# A nanobody against an AraC/XylS-type helix-turn-helix protein

Target, an HTH araC/xylS-type domain-containing protein from Bacillales: MESGAFAAFEQIKSKLENAYMDHHRIEKMAEEYGISASYLRKLFLKYTGMGPKEYHMHIQNQQACRYLTFTDYPVREIAKLCGFYEEYHFSKMFKQLNGVSPTAYRSSQRTGE

Starting nanobody: EVQLLESGGGEVQPGGSLRLSCAASGFILSFFPMSWYRQAPGKQREWVSTIYVAGITKYAESVKGRFTISRDNAKNTLYLQMSSLRAEDTAVYYCAKVSPLGPAGDPDGIDYWGQGTLVTVKP

Structure prediction before any mutation:
Amino acid sequence: MESGAFAAFEQIKSKLENAYMDHHRIEKMAEEYGISASYLRKLFLKYTGMGPKEYHMHIQNQQACRYLTFTDYPVREIAKLCGFYEEYHFSKMFKQLNGVSPTAYRSSQRTGE
Amino acid sequence: EVQLLESGGGEVQPGGSLRLSCAASGFILSFFPMSWYRQAPGKQREWVSTIYVAGITKYAESVKGRFTISRDNAKNTLYLQMSSLRAEDTAVYYCAKVSPLGPAGDPDGIDYWGQGTLVTVKP
């Protein structure tokens, strides 16, 4: 029966979503919930279309876009709020996913102000 | 299981238009940068266009102004609208899911490729 493993998957997914700024050891989390890292990966692929590390990065990116759009926080602070130790790692991830720097993204979201 | 299924290729006269489609399954298309590549006979696969997660688009210089990349998130489908087609646009066109860690313009940064759809622009 898959109900216990699905519950573990949902708890881990919720933790990545709600604590996106924290560093997560995926293998350790899987062990804490009593499932293998390999099986956790299968569940993430089945239900989200991506592995757990990719899912975490996706959430971090979503939050970064929200901060850039709706706040005037410096990019360095947004990086910290999204769980990045260094701004350049944040900016590299951001550009990889969004095609432009965080500063350029923010400018594109601002109109006629 | 990740699948990318291209369609919409065919023969067209110079100056004509085609719209390519790429139906994605096994992942949410809008969560990743998505690209079109093309490969003419005897040539290396070359980057054509990318749409990024937040919707920003980029194009190879050779197609800028003539091709438009887009997506329909409800249908989980990527598009390439091609207009003002030329003989040098003749190629197999591939849909590509970009690796989160790889550059969109580099074939080595692609997680998954579609099987391709042939576009032939007649002389």

The site comprised two neighbouring patches of helix and loop. At one, the binder's CDR1 laid Phe27 against target Gly49, Phe31 against target Met50 and His58, and Phe32 against that same methionine. At the other, CDR2 residues Tyr52, Val53, Ala54, Ile56 and Lys58 covered the target's Leu97 to Val100 stretch and its Tyr105. Numbering is sequential along each chain and follows no antibody scheme.

Every structure and every verdict on binding here was computed, and none was checked by experiment. Each step edited the incumbent, meaning the best nanobody so far.

## Step 1

With Phe31Leu, Lys58Asn and Gly105Lys, the modelled interface deteriorated sharply. Binder Phe31 had rested on target Met50 and His58, and binder Lys58 had hydrogen-bonded to the backbone of target Gly99, while binder Gly105 had no regular partner. Shorter side chains may have loosened both patches, but the variant could not be placed reliably.

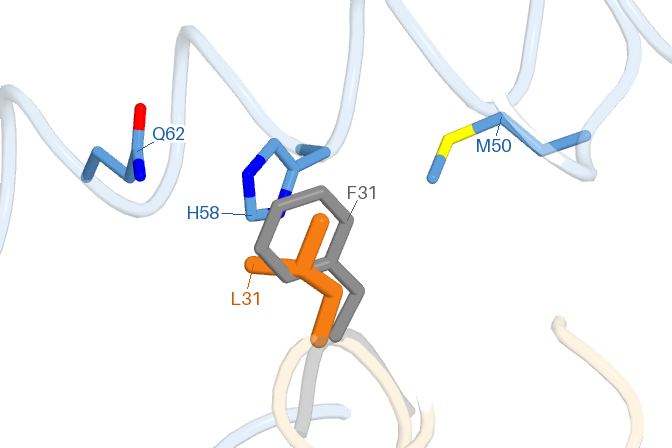
Phe31Leu overlaid on the earlier pose, with the old side chain gray, the new one orange, and target Met50, His58 and Gln62 blue. Only one of the repeated predictions is pictured each time, with dashes for its possible hydrogen bonds; the text goes by what most predictions agree on, which may be fewer bonds.

## Step 2

Phe31Leu, Tyr52Leu and Gly102Leu also made the modelled interface much worse, leaving no dependable pose. Binder Tyr52 had lain across target Leu97, Asn98 and Gly99, and the backbone of binder Gly102 had bonded to target Gln96. Losing either aromatic ring, or the glycine's flexibility, could have been responsible.

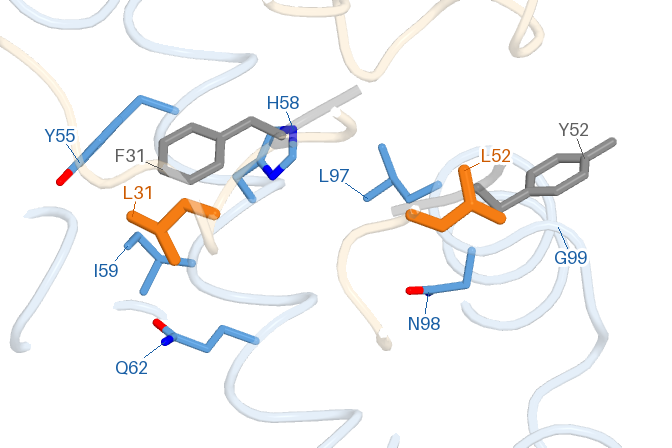
Tyr52Leu and Phe31Leu, with target residues including His58, Leu97, Asn98 and Gly99.

## Step 3

Phe31Tyr alone left the modelled interface essentially unchanged, and the starting design remained the incumbent. Tyrosine met target Met50 and His58 just as phenylalanine had, suggesting that the ring did the packing and the hydroxyl was simply tolerated.

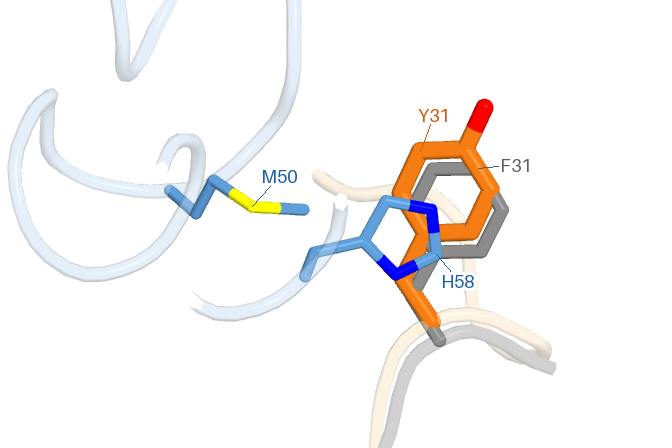
Phe31Tyr beside target Met50 and His58.

## Step 4

The modelled interface held level with Ala54Ser, which was not kept. Serine preserved alanine's contact with target Tyr105 and added packing and a hydrogen bond at target Asn98, while binder Pro100 and Leu101 settled against target Leu97 and Glu54, respectively. The new bond may only have repaid the cost of taking a hydroxyl out of water.

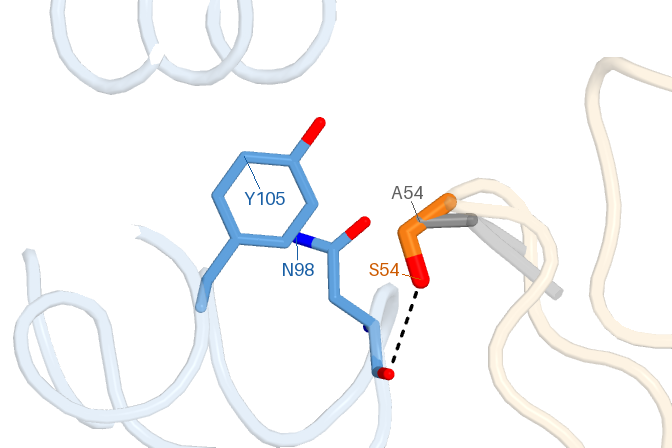
Ala54Ser beside target Asn98 and Tyr105.

## Step 5

Pairing Phe27Ser with Phe31His caused the modelled interface to deteriorate. The two phenylalanines had covered target Gly49, Met50 and His58, and more polar replacements probably suited that surface less well. The variant's placement was too uncertain for its contacts to be read.

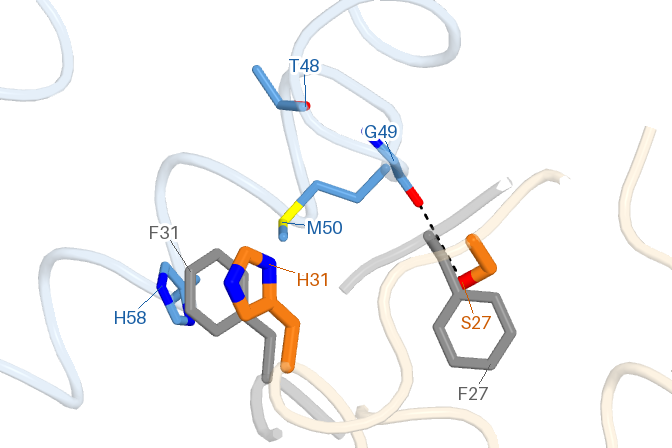
Phe31His and Phe27Ser near target Thr48, Gly49, Met50 and His58.

## Step 6

With Gly26His, Pro100Phe and Leu101Gln, the modelled interface improved, and all three edits entered the incumbent. In CDR3, Pro100 had only grazed the target, whereas Phe100 sat against target Met50, Glu54, Met57 and Leu97, bridging the two patches. The backbone of binder Ala54 also gained a hydrogen bond to target Asn98.

Binder positions 26 and 101 made only glancing contact before and after. An aromatic ring among methionines and a leucine was thus the likeliest explanation, although that edit was never tested alone.

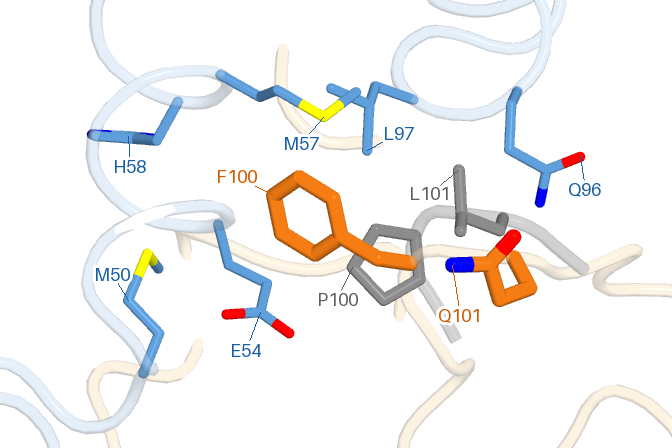
Pro100Phe and Leu101Gln with target Met50, Glu54, Met57, His58, Gln96 and Leu97.

## Step 7

After Phe27Leu, the modelled interface deteriorated. Phenylalanine had leaned on target Gly49, but leucine found no lasting contact. Glycine leaves its backbone exposed to a flat ring, and a shorter, branched side chain probably could not cover it as well.

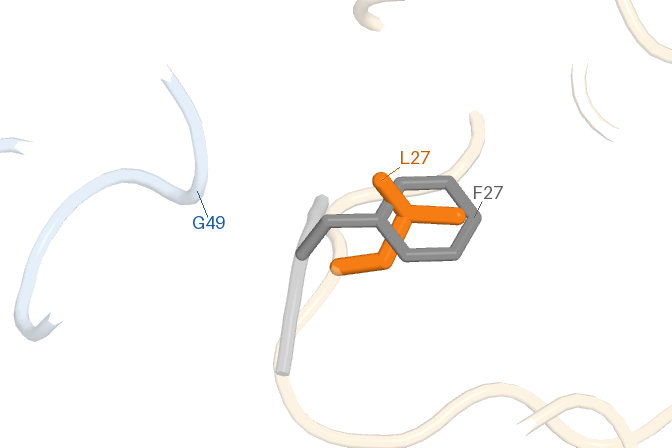
Phe27Leu beside target Gly49.

## Step 8

Phe31Tyr and Ser99Ala together improved the modelled interface and were carried forward. Binder Tyr31 stayed on target Met50 and His58, while binder Ala99 gave up serine's faint contact with target Gln96. The visible gain came nearby, where binder Gln101 now lay against target Met57 and Gln96 and hydrogen-bonded to the latter. Since Phe31Tyr had been neutral in step 3, alanine may have helped CDR3 settle, but the background had changed and the credit remained uncertain.

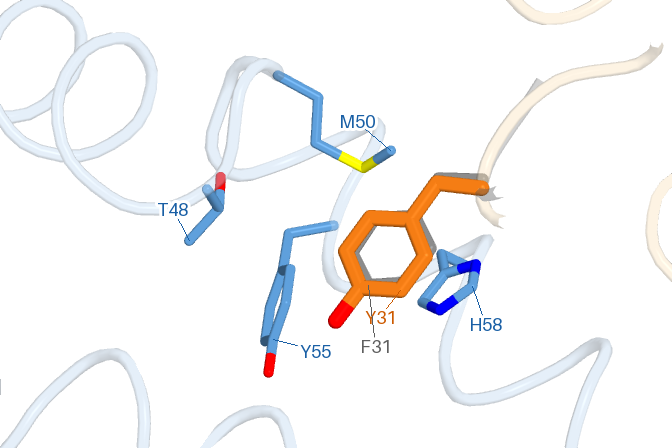
Phe31Tyr among target Thr48, Met50, Tyr55 and His58.

## Step 9

Tyr31Leu, Ala54Ser and Gln101Leu brought a large deterioration in the modelled interface. The contacts offered little explanation. Binder Leu31 still met target Met50 and His58, and binder Ser54 engaged target Asn98 and Tyr105. Binder Leu101 added target Met93 and Leu97 to glutamine's former partners. None of the edits could be blamed individually.

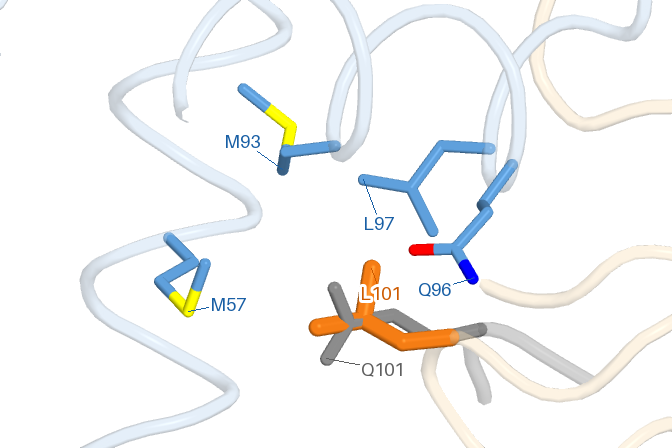
Gln101Leu with target Met57, Met93, Gln96 and Leu97.

## Step 10

The modelled interface deteriorated severely under Ile28Met, Val53Thr and Ala54Ser. Binder Val53 had held target Leu97 through packing and a hydrogen bond between backbones; threonine merely brushed that area, and binder Tyr52 lost the same leucine. Binder Ser54 bonded to target Asn98, while position 28 of the binder remained without a stable partner. Threonine has nearly valine's shape, so its polar hydroxyl beside a hydrophobic contact was a plausible cause, though not an isolated one.

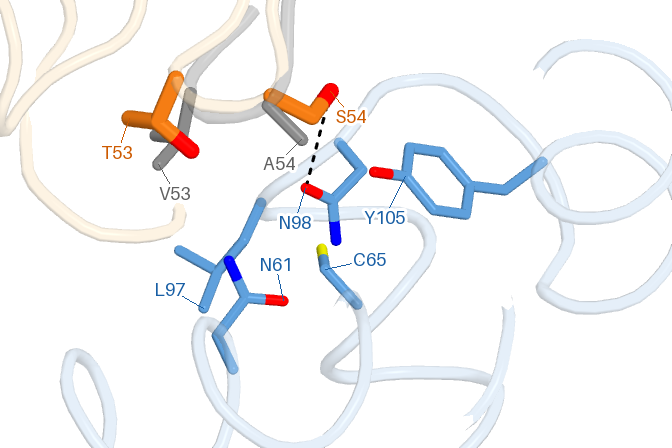
Ala54Ser and Val53Thr near target Asn61, Cys65, Leu97, Asn98 and Tyr105.

## Step 11

Gln101Leu on its own improved the modelled interface and joined the incumbent. Leucine retained contact with target Met57 and Gln96, reached target Met93 and Leu97 as well, and hydrogen-bonded to that Gln96 through its backbone. A nonpolar side chain apparently suited this largely hydrophobic hollow.

This restored the starting residue, which had hardly reached the target in the original design, so the edited neighbours had perhaps repositioned it. It also pointed to Tyr31Leu, Ala54Ser or the combination of edits as the trouble in step 9.

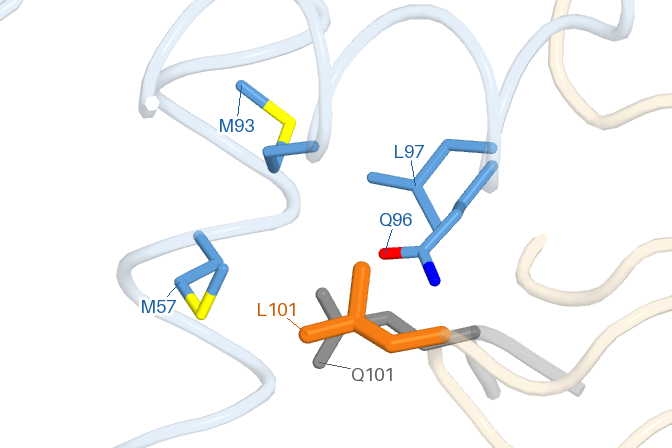
Gln101Leu among target Met57, Met93, Gln96 and Leu97.

## Step 12

Combining Ile28Met, Tyr31Ser and Phe32His made the modelled interface far poorer. Binder Ser31 kept target Met50 but lost target His58, binder His32 let go of Met50, and binder Met28 only skimmed the surface. Binder Phe100 also lost target Met50 and Leu97, although binder Pro33 picked up the latter. The CDR1 rings may therefore have supported CDR3 besides making their own contacts.

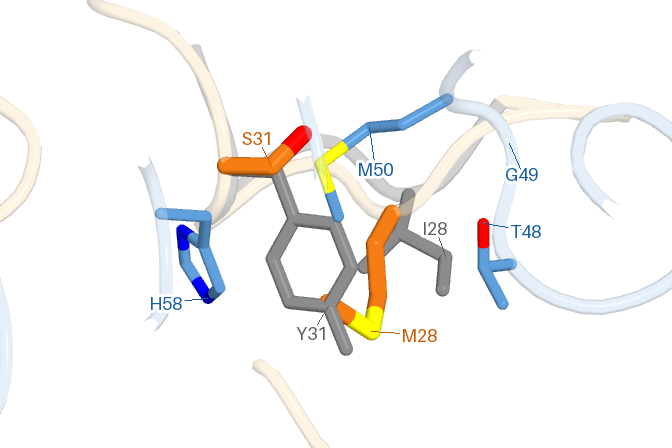
Tyr31Ser and Ile28Met near target Thr48, Gly49, Met50 and His58.

## Step 13

With Tyr31Leu and Lys58Asn, the modelled interface deteriorated greatly. Leucine again touched target Met50 and His58, but asparagine, presumably too short, lost lysine's packing and hydrogen bond at target Gly99. The bond from binder Ala54 to target Asn98 disappeared too. Still, every variant carrying Leu31 had fared badly, so the lysine could not take all the blame.

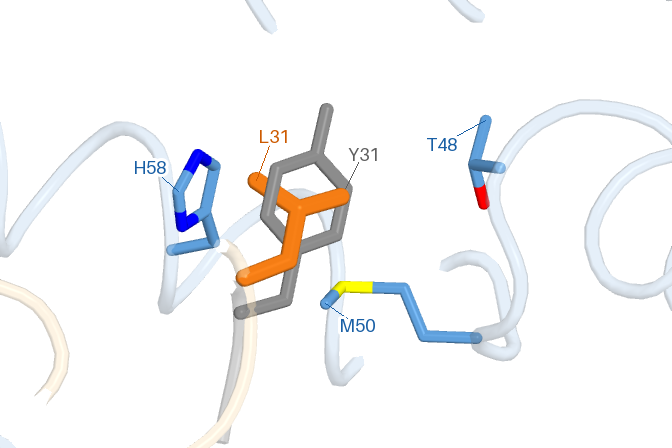
Tyr31Leu beside target Thr48, Met50 and His58.

## Step 14

Asp106Ser made no appreciable difference to the modelled interface, and the incumbent stood. Neither residue at this CDR3 position engaged the target consistently, which probably explained why removing the charge mattered so little.

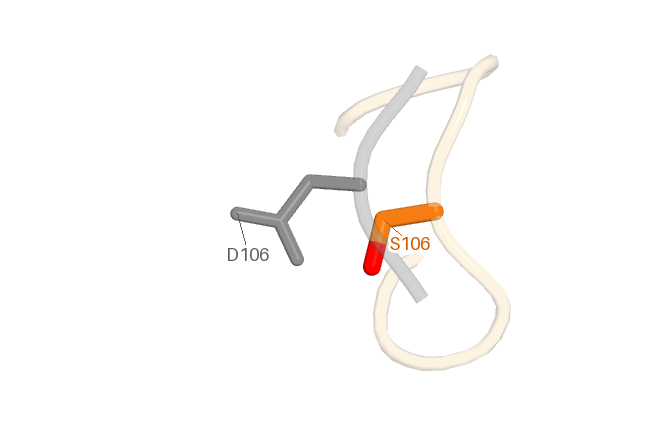
Asp106Ser, with no target residue near enough to draw.

## Step 15

Ile28Ala and Leu101Phe produced a steep deterioration in the modelled interface. Binder position 28 only grazed target Thr48 either way. Binder Phe101 kept target Met57 but lost target Met93, Gln96 and Leu97, including the hydrogen bond, and its neighbour Phe100 came off target Met50. The ring was probably too bulky for the hollow, though the alanine may have contributed.

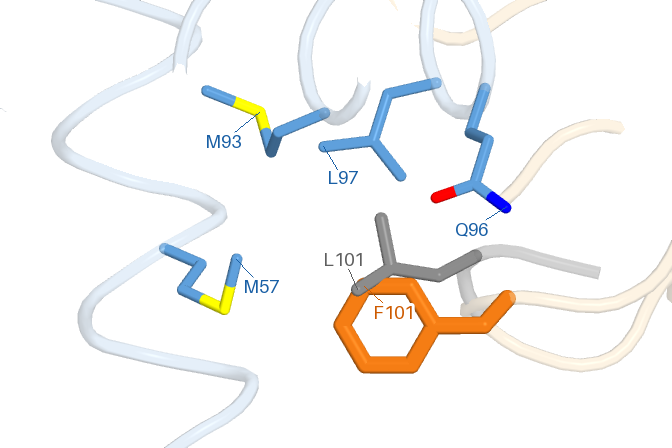
Leu101Phe with target Met57, Met93, Gln96 and Leu97.

## Step 16

Following Tyr52Asn and Lys58Arg, the modelled interface deteriorated drastically, and no trustworthy pose emerged. Asparagine removed the ring that had covered target Leu97, Asn98 and Gly99. Arginine preserved lysine's charge, but its broader tip may have fitted poorly against the backbone of target Gly99. The two effects could not be separated.

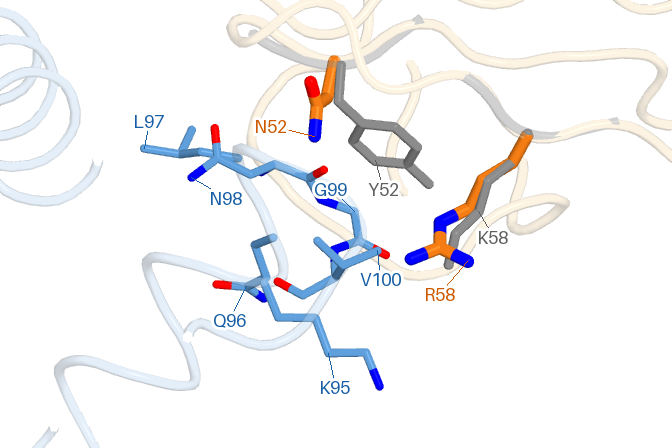
Tyr52Asn and Lys58Arg overlaid on the earlier pose, beside target Lys95 through Val100.

## Step 17

The single edit Leu101Glu made the modelled interface deteriorate. Contact with target Met57 and the backbone bond to target Gln96 survived, but packing against target Met93, Gln96 and Leu97 did not. Burying a carboxylate is costly, which likely kept glutamate from sitting where leucine had.

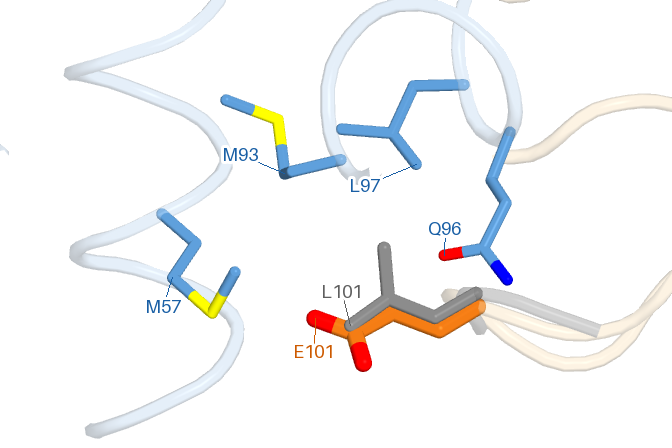
Leu101Glu among target Met57, Met93, Gln96 and Leu97.

## Step 18

Ile28Ser, Tyr31Gln and Tyr52Ser left the modelled interface much worse, with no convincing placement of the nanobody. Binder Ile28 had been peripheral, but the tyrosines had covered target Met50 and His58 on one side and target Leu97 to Gly99 on the other. Stripping a ring from each patch probably removed too much packing surface.

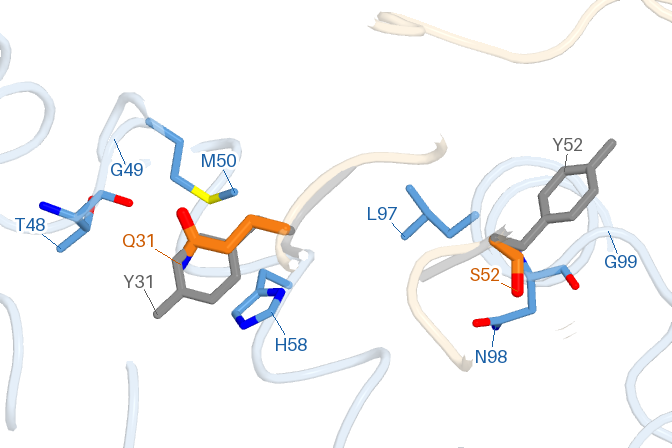
Tyr31Gln and Tyr52Ser overlaid on the earlier pose, with target residues including Met50, His58, Leu97 and Asn98.

## Step 19

The modelled interface stayed about the same with Pro103Asp, and the edit was not adopted. Neither side chain had a regular target partner, consistent with a tolerant position. Binder Lys58 lost its packing against target Gly99, at no evident cost.

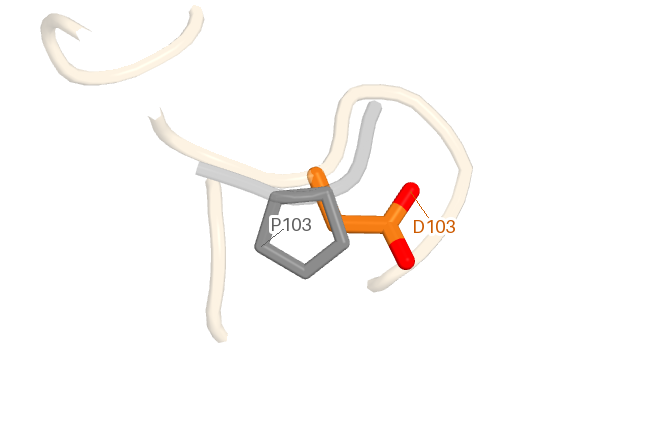
Pro103Asp, with no target residue close enough to show.

## The final design and what the target wants

The best design was the incumbent from step 11: EVQLLESGGGEVQPGGSLRLSCAASHFILSYFPMSWYRQAPGKQREWVSTIYVAGITKYAESVKGRFTISRDNAKNTLYLQMSSLRAEDTAVYYCAKVAFLGPAGDPDGIDYWGQGTLVTVKP

It carried Gly26His, Phe31Tyr, Ser99Ala and Pro100Phe, with position 101 returned to leucine. Its interface was confidently predicted and far better than the starting model's.

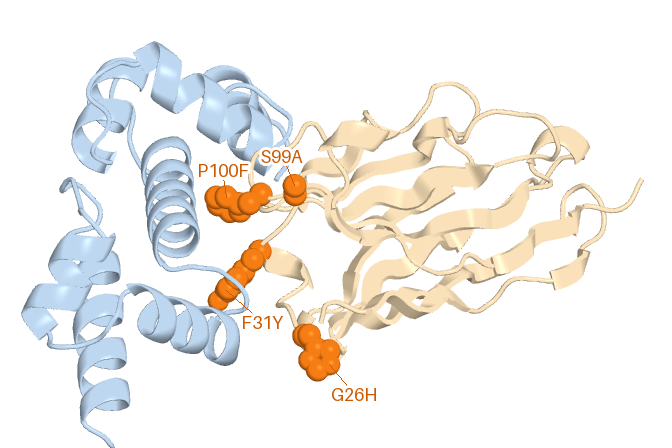
The final complex, with the target pale blue, the binder pale orange and side chains that differ from the start as orange spheres.

The predictions favored a binder that covered both patches and filled the hydrophobic surface between them. In CDR3, that meant Phe100 spanning target Met50, Glu54, Met57 and Leu97, and Leu101 against target Met57, Met93, Gln96 and Leu97. The leucine had direct support, outperforming both glutamine and glutamate in single edits.

In CDR1 they favored aromatic rings: phenylalanine over leucine at 27, tyrosine or phenylalanine at 31 against target Met50 and His58, and phenylalanine at 32. In CDR2 they favored Tyr52 and nonpolar Val53 on target Leu97, with small Ala54 and hydrophobic Ile56 by target Tyr105. Hydrogen bonds relied on backbone atoms, joining binder Val53, Ala54, Lys58 and Leu101 to target Leu97, Asn98, Gly99 and Gln96, respectively.

The predictions disfavored smaller or more polar replacements for those rings, threonine at binder 53, substitutes for binder Lys58 and a bulky ring at binder 101, although much of that evidence came from combined edits. Changing the charge at binder 103 or 106, away from the contact surface, brought no predicted benefit.